Q: The target is an HTH deoR-type domain-containing protein from an unclassified Marinomonas: MKQTDNGIKKRALIATNERRQKILFLVEIEGEVSSHQLSQRFKISEKAIVRDLTTLEEANLLRQTSDGARCRE

The starting binder is a nanobody: QVQLVESGGGLVQPGGSLRLSCAASGSDFSRIVMGWYRQAPGKQRELVAHILSRGIGFYADSVKGRFTISRDNAKNTVYLQMNSLKPEDTAVYYCNEILVSFRGDTLSLTPREDSWGQGTQVTVSS

This is the structural model for those sequences.
Amino acid sequence: MKQTDNGIKKRALIATNERRQKILFLVEIEGEVSSHQLSQRFKISEKAIVRDLTTLEEANLLRQTSDGARCRE
Amino acid sequence: QVQLVESGGGLVQPGGSLRLSCAASGSDFSRIVMGWYRQAPGKQRELVAHILSRGIGFYADSVKGRFTISRDNAKNTVYLQMNSLKPEDTAVYYCNEILVSFRGDTLSLTPREDSWGQGTQVTVSS
Repeated sequence: MKQTDNGIKKRALIATNERRQKILFLVEIEGEVSSHQLSQRFKISEKAIVRDLTTLEEANLLRQTSDGARCRE
Repeated sequence: QVQLVESGGGLVQPGGSLRLSCAASGSDFSRIVMGWYRQAPGKQRELVAHILSRGIGFYADSVKGRFTISRDNAKNTVYLQMNSLKPEDTAVYYCNEILVSFRGDTLSLTPREDSWGQGTQVTVSS
């Protein structure tokens, strides 16, 4: 993306951050969530969900499972 | 259901610090989302910060970087550390359980209306 990179990049990051925050709340109330269920809820690909989960796990905010995520210990 | 008692408020000068405490009793505190709200005279009560059961905190933009929410589940207590206080922070501060729900991809955070405590007054004045 070459046009106003900062502005476009920033908005994409904000949207991703909002979805990532919602994933954290879903894990909080449900204990464990699947990538498939998250994909259906947010109407995006499972690959995008897995990217979100990987980013959140790298930040130590949740733990990935074979098919989704759960609360970290 | 929890019963909530706020404390730690007071009068401070701008730039000062206060640490608020919220003692909870009743329900399983360790599994609930808790938040701090504030209400200035003539204004609606607003969410300032909230904390997930495992300690992940979230903040309103107006306090981000200055306030820190934390919890001690062994003591059934939630804290709000307030640094770099401004006159705009003057309010009665309340803690409460936050009810978390989703409708589709829409997140709803609502306080438990039947559990409000008396709050603790924070006054920031020169």

Where do they meet?

A: Mainly along a target helix bearing L24, F25 and E28, which the binder covers with CDR2 and CDR3. Numbering runs sequentially along each chain, without an antibody scheme. All structures and binding outcomes here are computed, not measured.

Q: Binder R54, in CDR2, only grazes target E28, C71, R72 and E73. What would you anticipate from R54W?

A: A predicted improvement, so it is carried forward. Tryptophan packs against target L24, V27, E28, C71 and R72 and hydrogen-bonds to the L61 backbone. Its broad ring probably fills space that arginine leaves open.

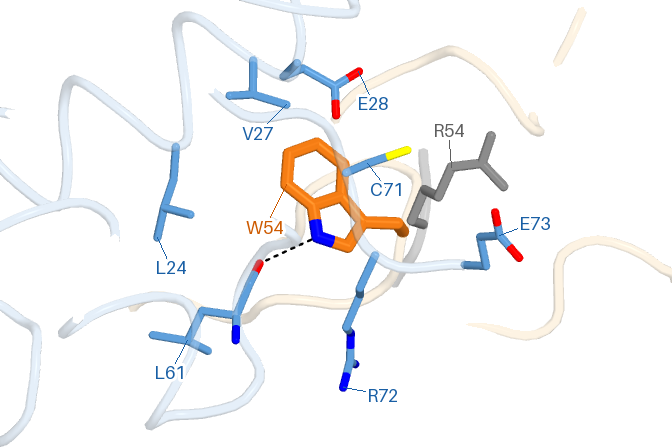
R54W, with the old side chain gray, the new one orange, and target residues including L24, V27, L61 and C71 blue. Dashes in these pictures mark polar contacts in a single prediction; only those that persist from model to model count as bonds in the text.

Q: Compare W54H, which shrinks that ring system, with the best design so far. Which binds more tightly?

A: The tryptophan design, by prediction. Histidine keeps only target C71, and seems too small to span the patch.

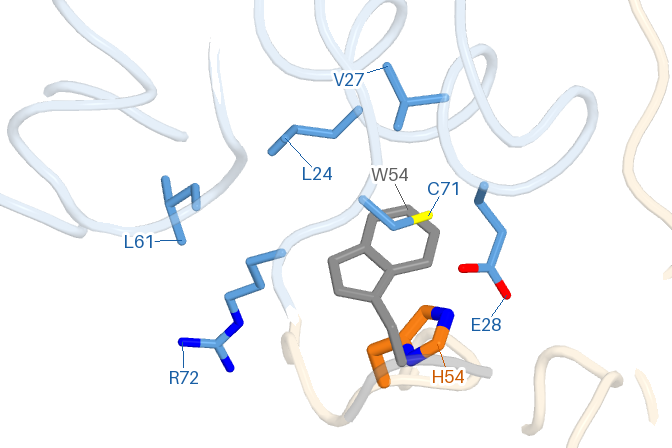
W54H beside target L24, V27, L61 and C71.

Q: In CDR3, F102 touches target K22, F25, L26 and I29, while binder L109 touches F25. Is binding gained or reduced with F102Y/L109F?

A: Greatly reduced, in the model. Y102 meets target L26 and R41, F109 stays on F25, and binder D105 loses target F42. The hydroxyl may displace the ring from its greasy seat, though this step cannot separate the mutations.

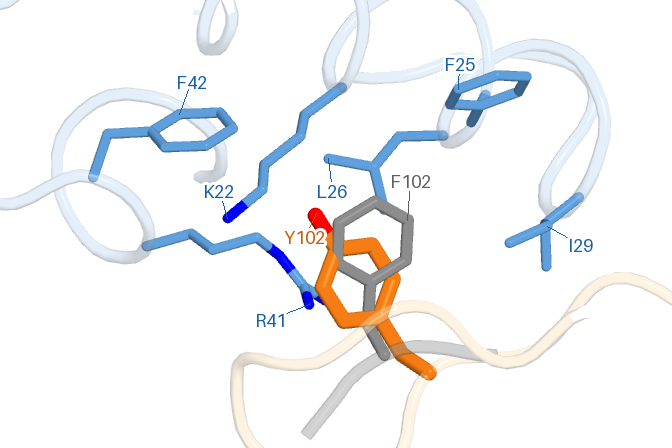
F102Y among target K22, F25, L26, I29 and R41.

Q: Binder S53 hydrogen-bonds to target E28 through both backbone and side chain. Does S53A make the binder stickier?

A: No, it is predicted to be far less sticky, with no reliable placement on the target. Alanine lacks the hydroxyl that probably anchors CDR2 to the carboxylate.

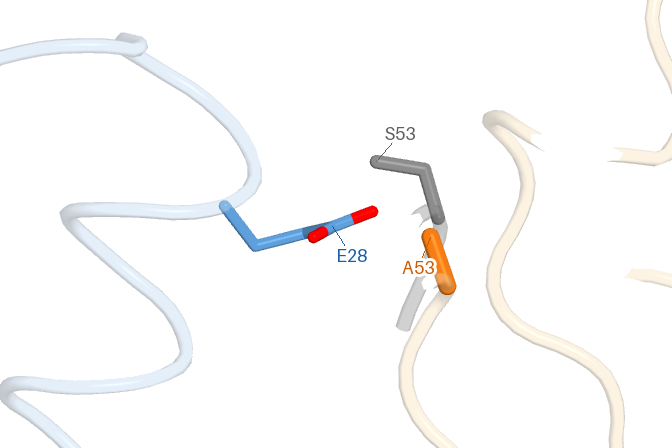
S53A beside target E28.

Q: Binder W54 reaches from target L24 to R72. What verdict would you give W54Y?

A: Unfavourable; predicted binding goes down. Tyrosine lies against target C71 and R72, with a backbone hydrogen bond to R72, but loses the helix contacts and the L61 bond. One ring apparently cannot bridge both sides.

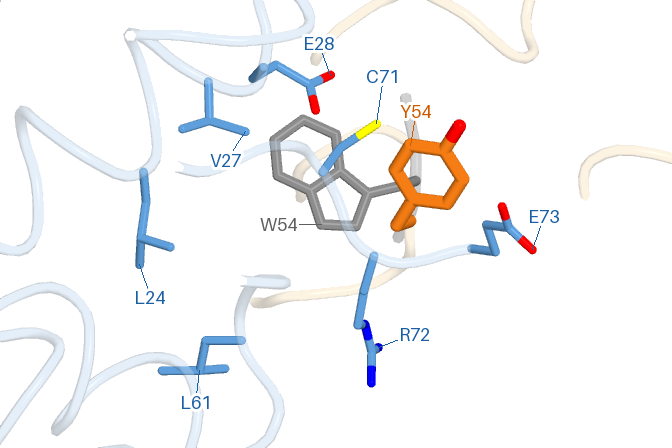
W54Y near target L24, L61, C71 and R72.

Q: Suppose S53R/W54R replaces both the serine bonded to target E28 and the neighbouring tryptophan. What happens?

A: Binding is expected to weaken sharply, and no convincing complex emerges. Arginine might seem to suit glutamate, but charge apparently cannot replace serine's close fit and tryptophan's packing.

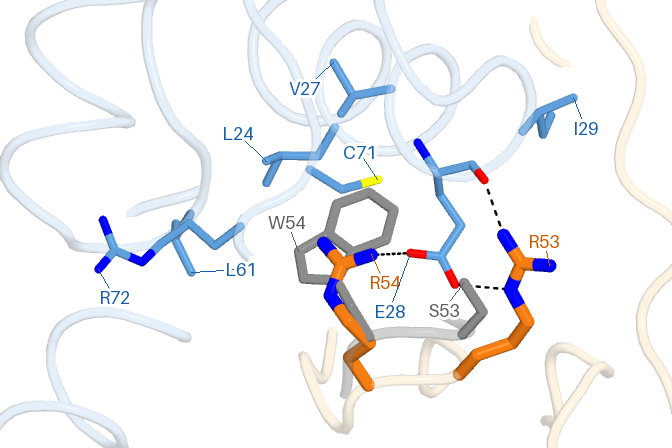
S53R/W54R near target L24, E28, L61 and R72.

Q: What would you anticipate from S53K/W54Y at those same contacts?

A: A steep predicted decline, leaving the binding mode uncertain. W54Y alone costs less, which implicates lysine, probably too long for serine's place beside target E28.

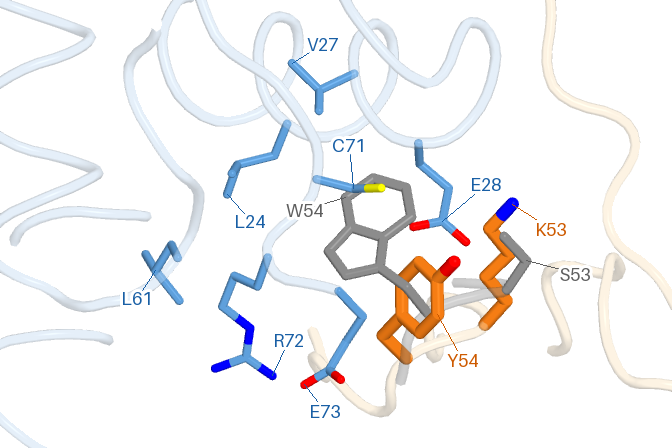
S53K/W54Y near target E28, C71 and R72.

Q: Binder L52 rests on target L24, F25 and E28. Which binds more tightly, L52N or the best design so far?

A: The best design so far, by a wide predicted margin. The variant has no trustworthy placement, plausibly because a polar amide suits this largely hydrophobic patch poorly.

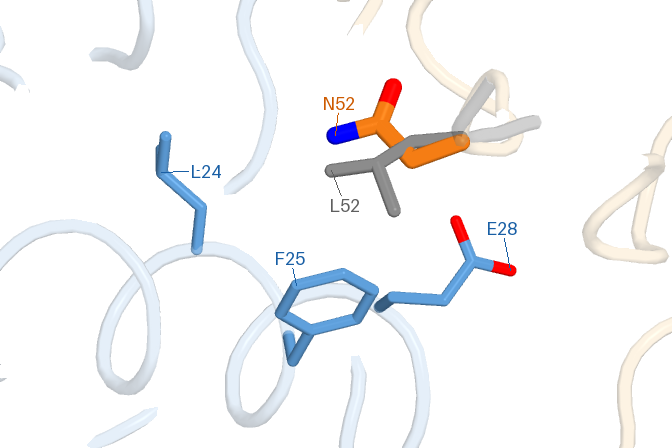
L52N laid onto the earlier design's pose, with target L24, F25 and E28.

Q: I32V/L52F changes that leucine along with a CDR1 residue that just brushes target E28. Is binding gained or reduced?

A: Gained, greatly, in the prediction, and both mutations join W54. Their own contacts stay the same, but binder V33 gains target F25, binder I56 gains L24, and binder F58 trades F25 for L61. The larger ring may tighten the surrounding packing, but neither mutation is tested alone.

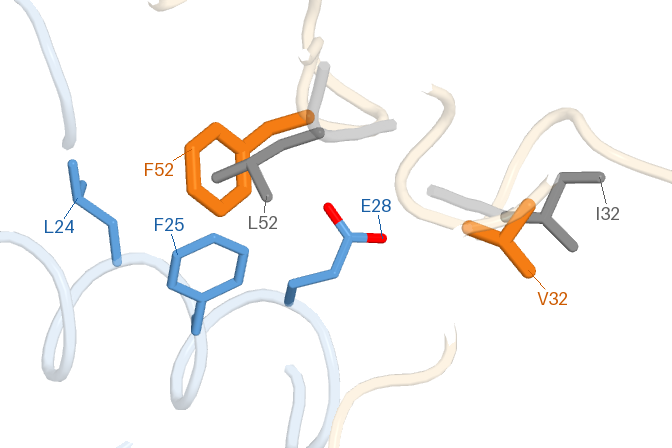
I32V/L52F with target L24, F25 and E28.

Q: Binder F58, in CDR2, now covers target A15, Q21, L24 and L61. Does F58Q make it stickier?

A: No, much less sticky, as modelled. Glutamine only skims target Q21 and L24, and binder I56 loses L24 too. This edge seems to need a broad nonpolar face.

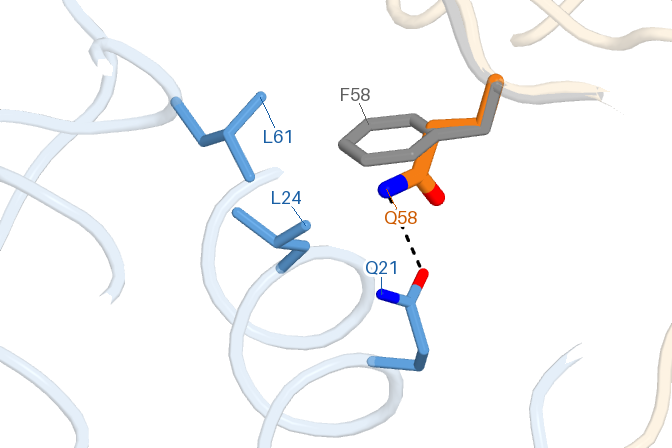
F58Q with target Q21, L24 and L61, the old binder laid onto the new pose.

Q: What is your verdict on F102W, enlarging the ring against target K22, F25, L26 and I29?

A: Very unfavourable for predicted binding. W102 meets target L26 and R41, the binder shifts, and its W54 loses V27, C71 and the L61 bond. New contacts from binder I98 and L107 do not compensate. As with tyrosine, the ring may outgrow its space.

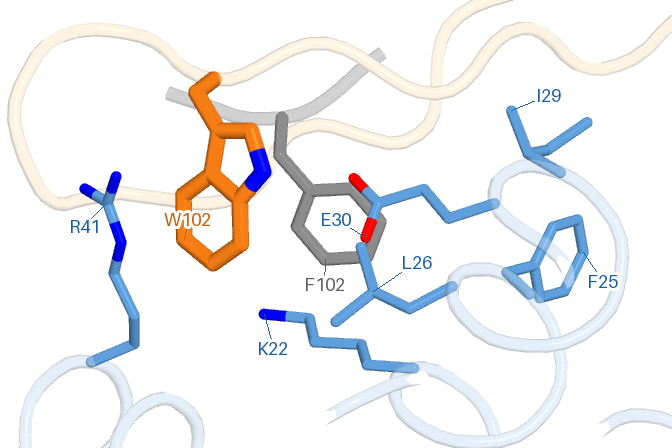
F102W among target F25, L26, I29 and R41.

Q: Binder V33 touches target F25 and E28, and binder I56 touches L24 and L61. Suppose V33I/I56L is introduced?

A: Modelled binding weakens greatly. I33 keeps its partners, but L56 loses target L24. The binder shifts, and its W54 packs against L61 while losing that hydrogen bond, V27 and E28. Shape probably matters here, though either mutation could be responsible.

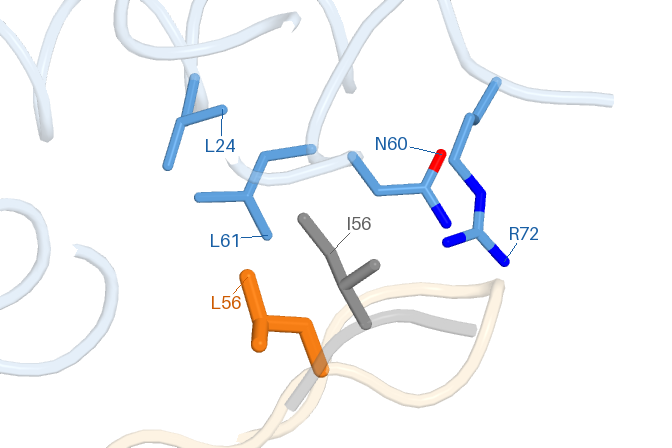
I56L near target L24, N60, L61 and R72.

Q: Binder V32 hardly reaches target E28. What would you anticipate from V32K?

A: A large predicted decline. Lysine hardly reaches E28 either, so the contacts do not explain it.

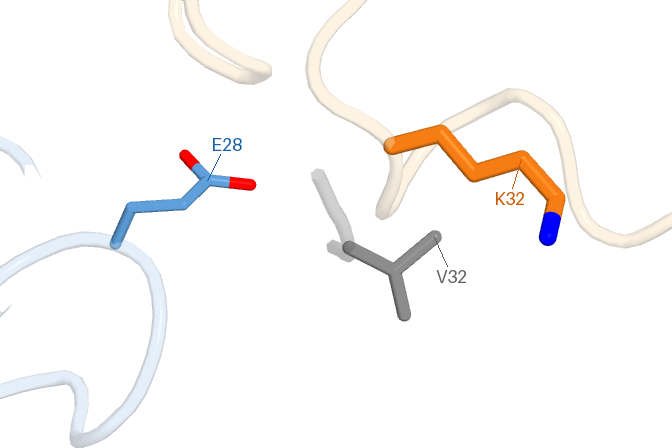
V32K beside target E28.

Q: V100, in CDR3, sits on target F25 and I29. Which binds more tightly, V100L or the best design so far?

A: The prediction favours keeping valine. Leucine retains both contacts and adds target E28, perhaps crowding the glutamate that binder S53 holds.

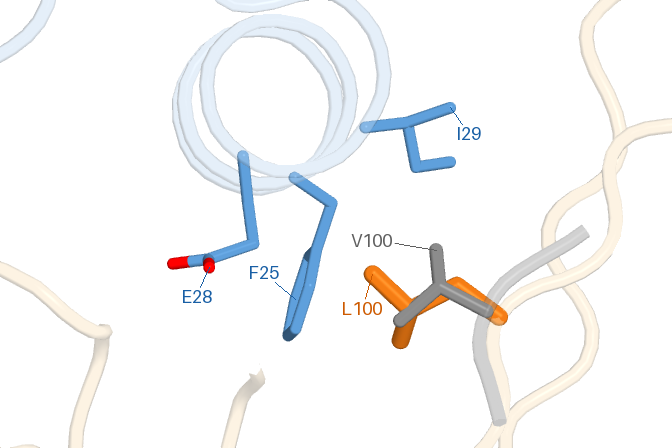
V100L with target F25, E28 and I29.

Q: Binder G104 makes a backbone hydrogen bond to target R41. Is binding gained or reduced with G104N?

A: Reduced, by computation. Asparagine finds no lasting contact, binder F102 loses target F25 and I29, and binder D105 loses F42. Glycine may permit a turn that positions CDR3.

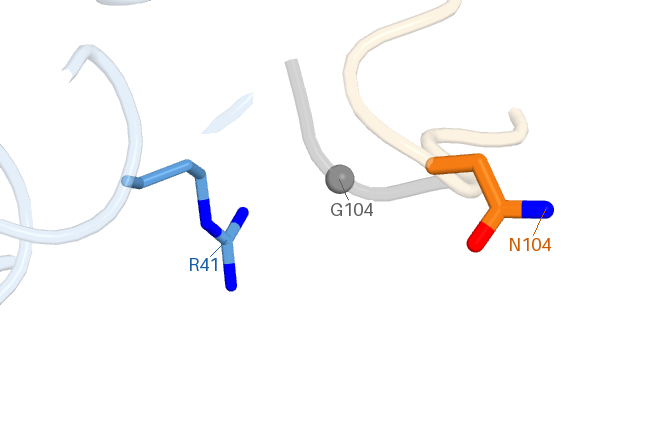
G104N beside target R41.

Q: Binder F52 contacts target L24, F25 and E28, while binder D105 touches F42 and makes a backbone hydrogen bond to K22. Does F52Y/D105N make it stickier?

A: No, predicted binding falls steeply, without a dependable arrangement. Burying a hydroxyl or removing a negative charge near target K22 could each be costly; their effects are not separated.

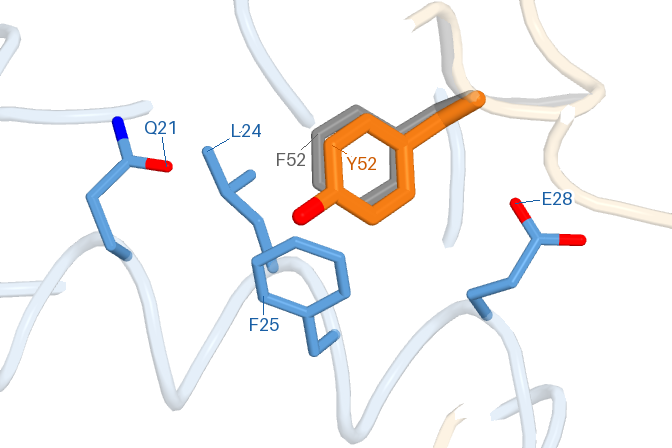
F52Y laid onto the earlier design's pose, with target Q21, L24, F25 and E28.

Q: Which design is best overall?

A: The one carrying I32V/L52F/R54W, with a confidently modelled interface and far better predicted binding than the start: QVQLVESGGGLVQPGGSLRLSCAASGSDFSRVVMGWYRQAPGKQRELVAHIFSWGIGFYADSVKGRFTISRDNAKNTVYLQMNSLKPEDTAVYYCNEILVSFRGDTLSLTPREDSWGQGTQVTVSS

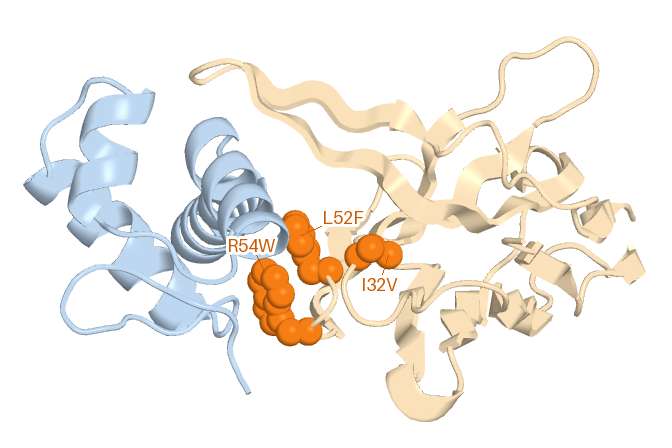
The final complex, with the target pale blue, the binder pale orange and the I32V/L52F/R54W side chains as orange spheres.

Q: What does this target want from a binder?

A: The predictions favour closely fitted hydrophobic packing around target L24 and F25, with hydrogen bonds to E28. In the binder's CDR2, that means phenylalanine at 52 (tested together with V32), a small hydroxyl at 53, tryptophan at 54 to bridge helix and loops, and phenylalanine at 58, supported by V33 and I56. In CDR3, they favour compact V100, unenlarged F102 and glycine at 104, with L107 and L109 against target F25.

They disfavour polar replacements at binder positions 52 and 58, lysine at 32, long charged residues at 53, smaller rings at 54, and extra bulk at 100 or 102.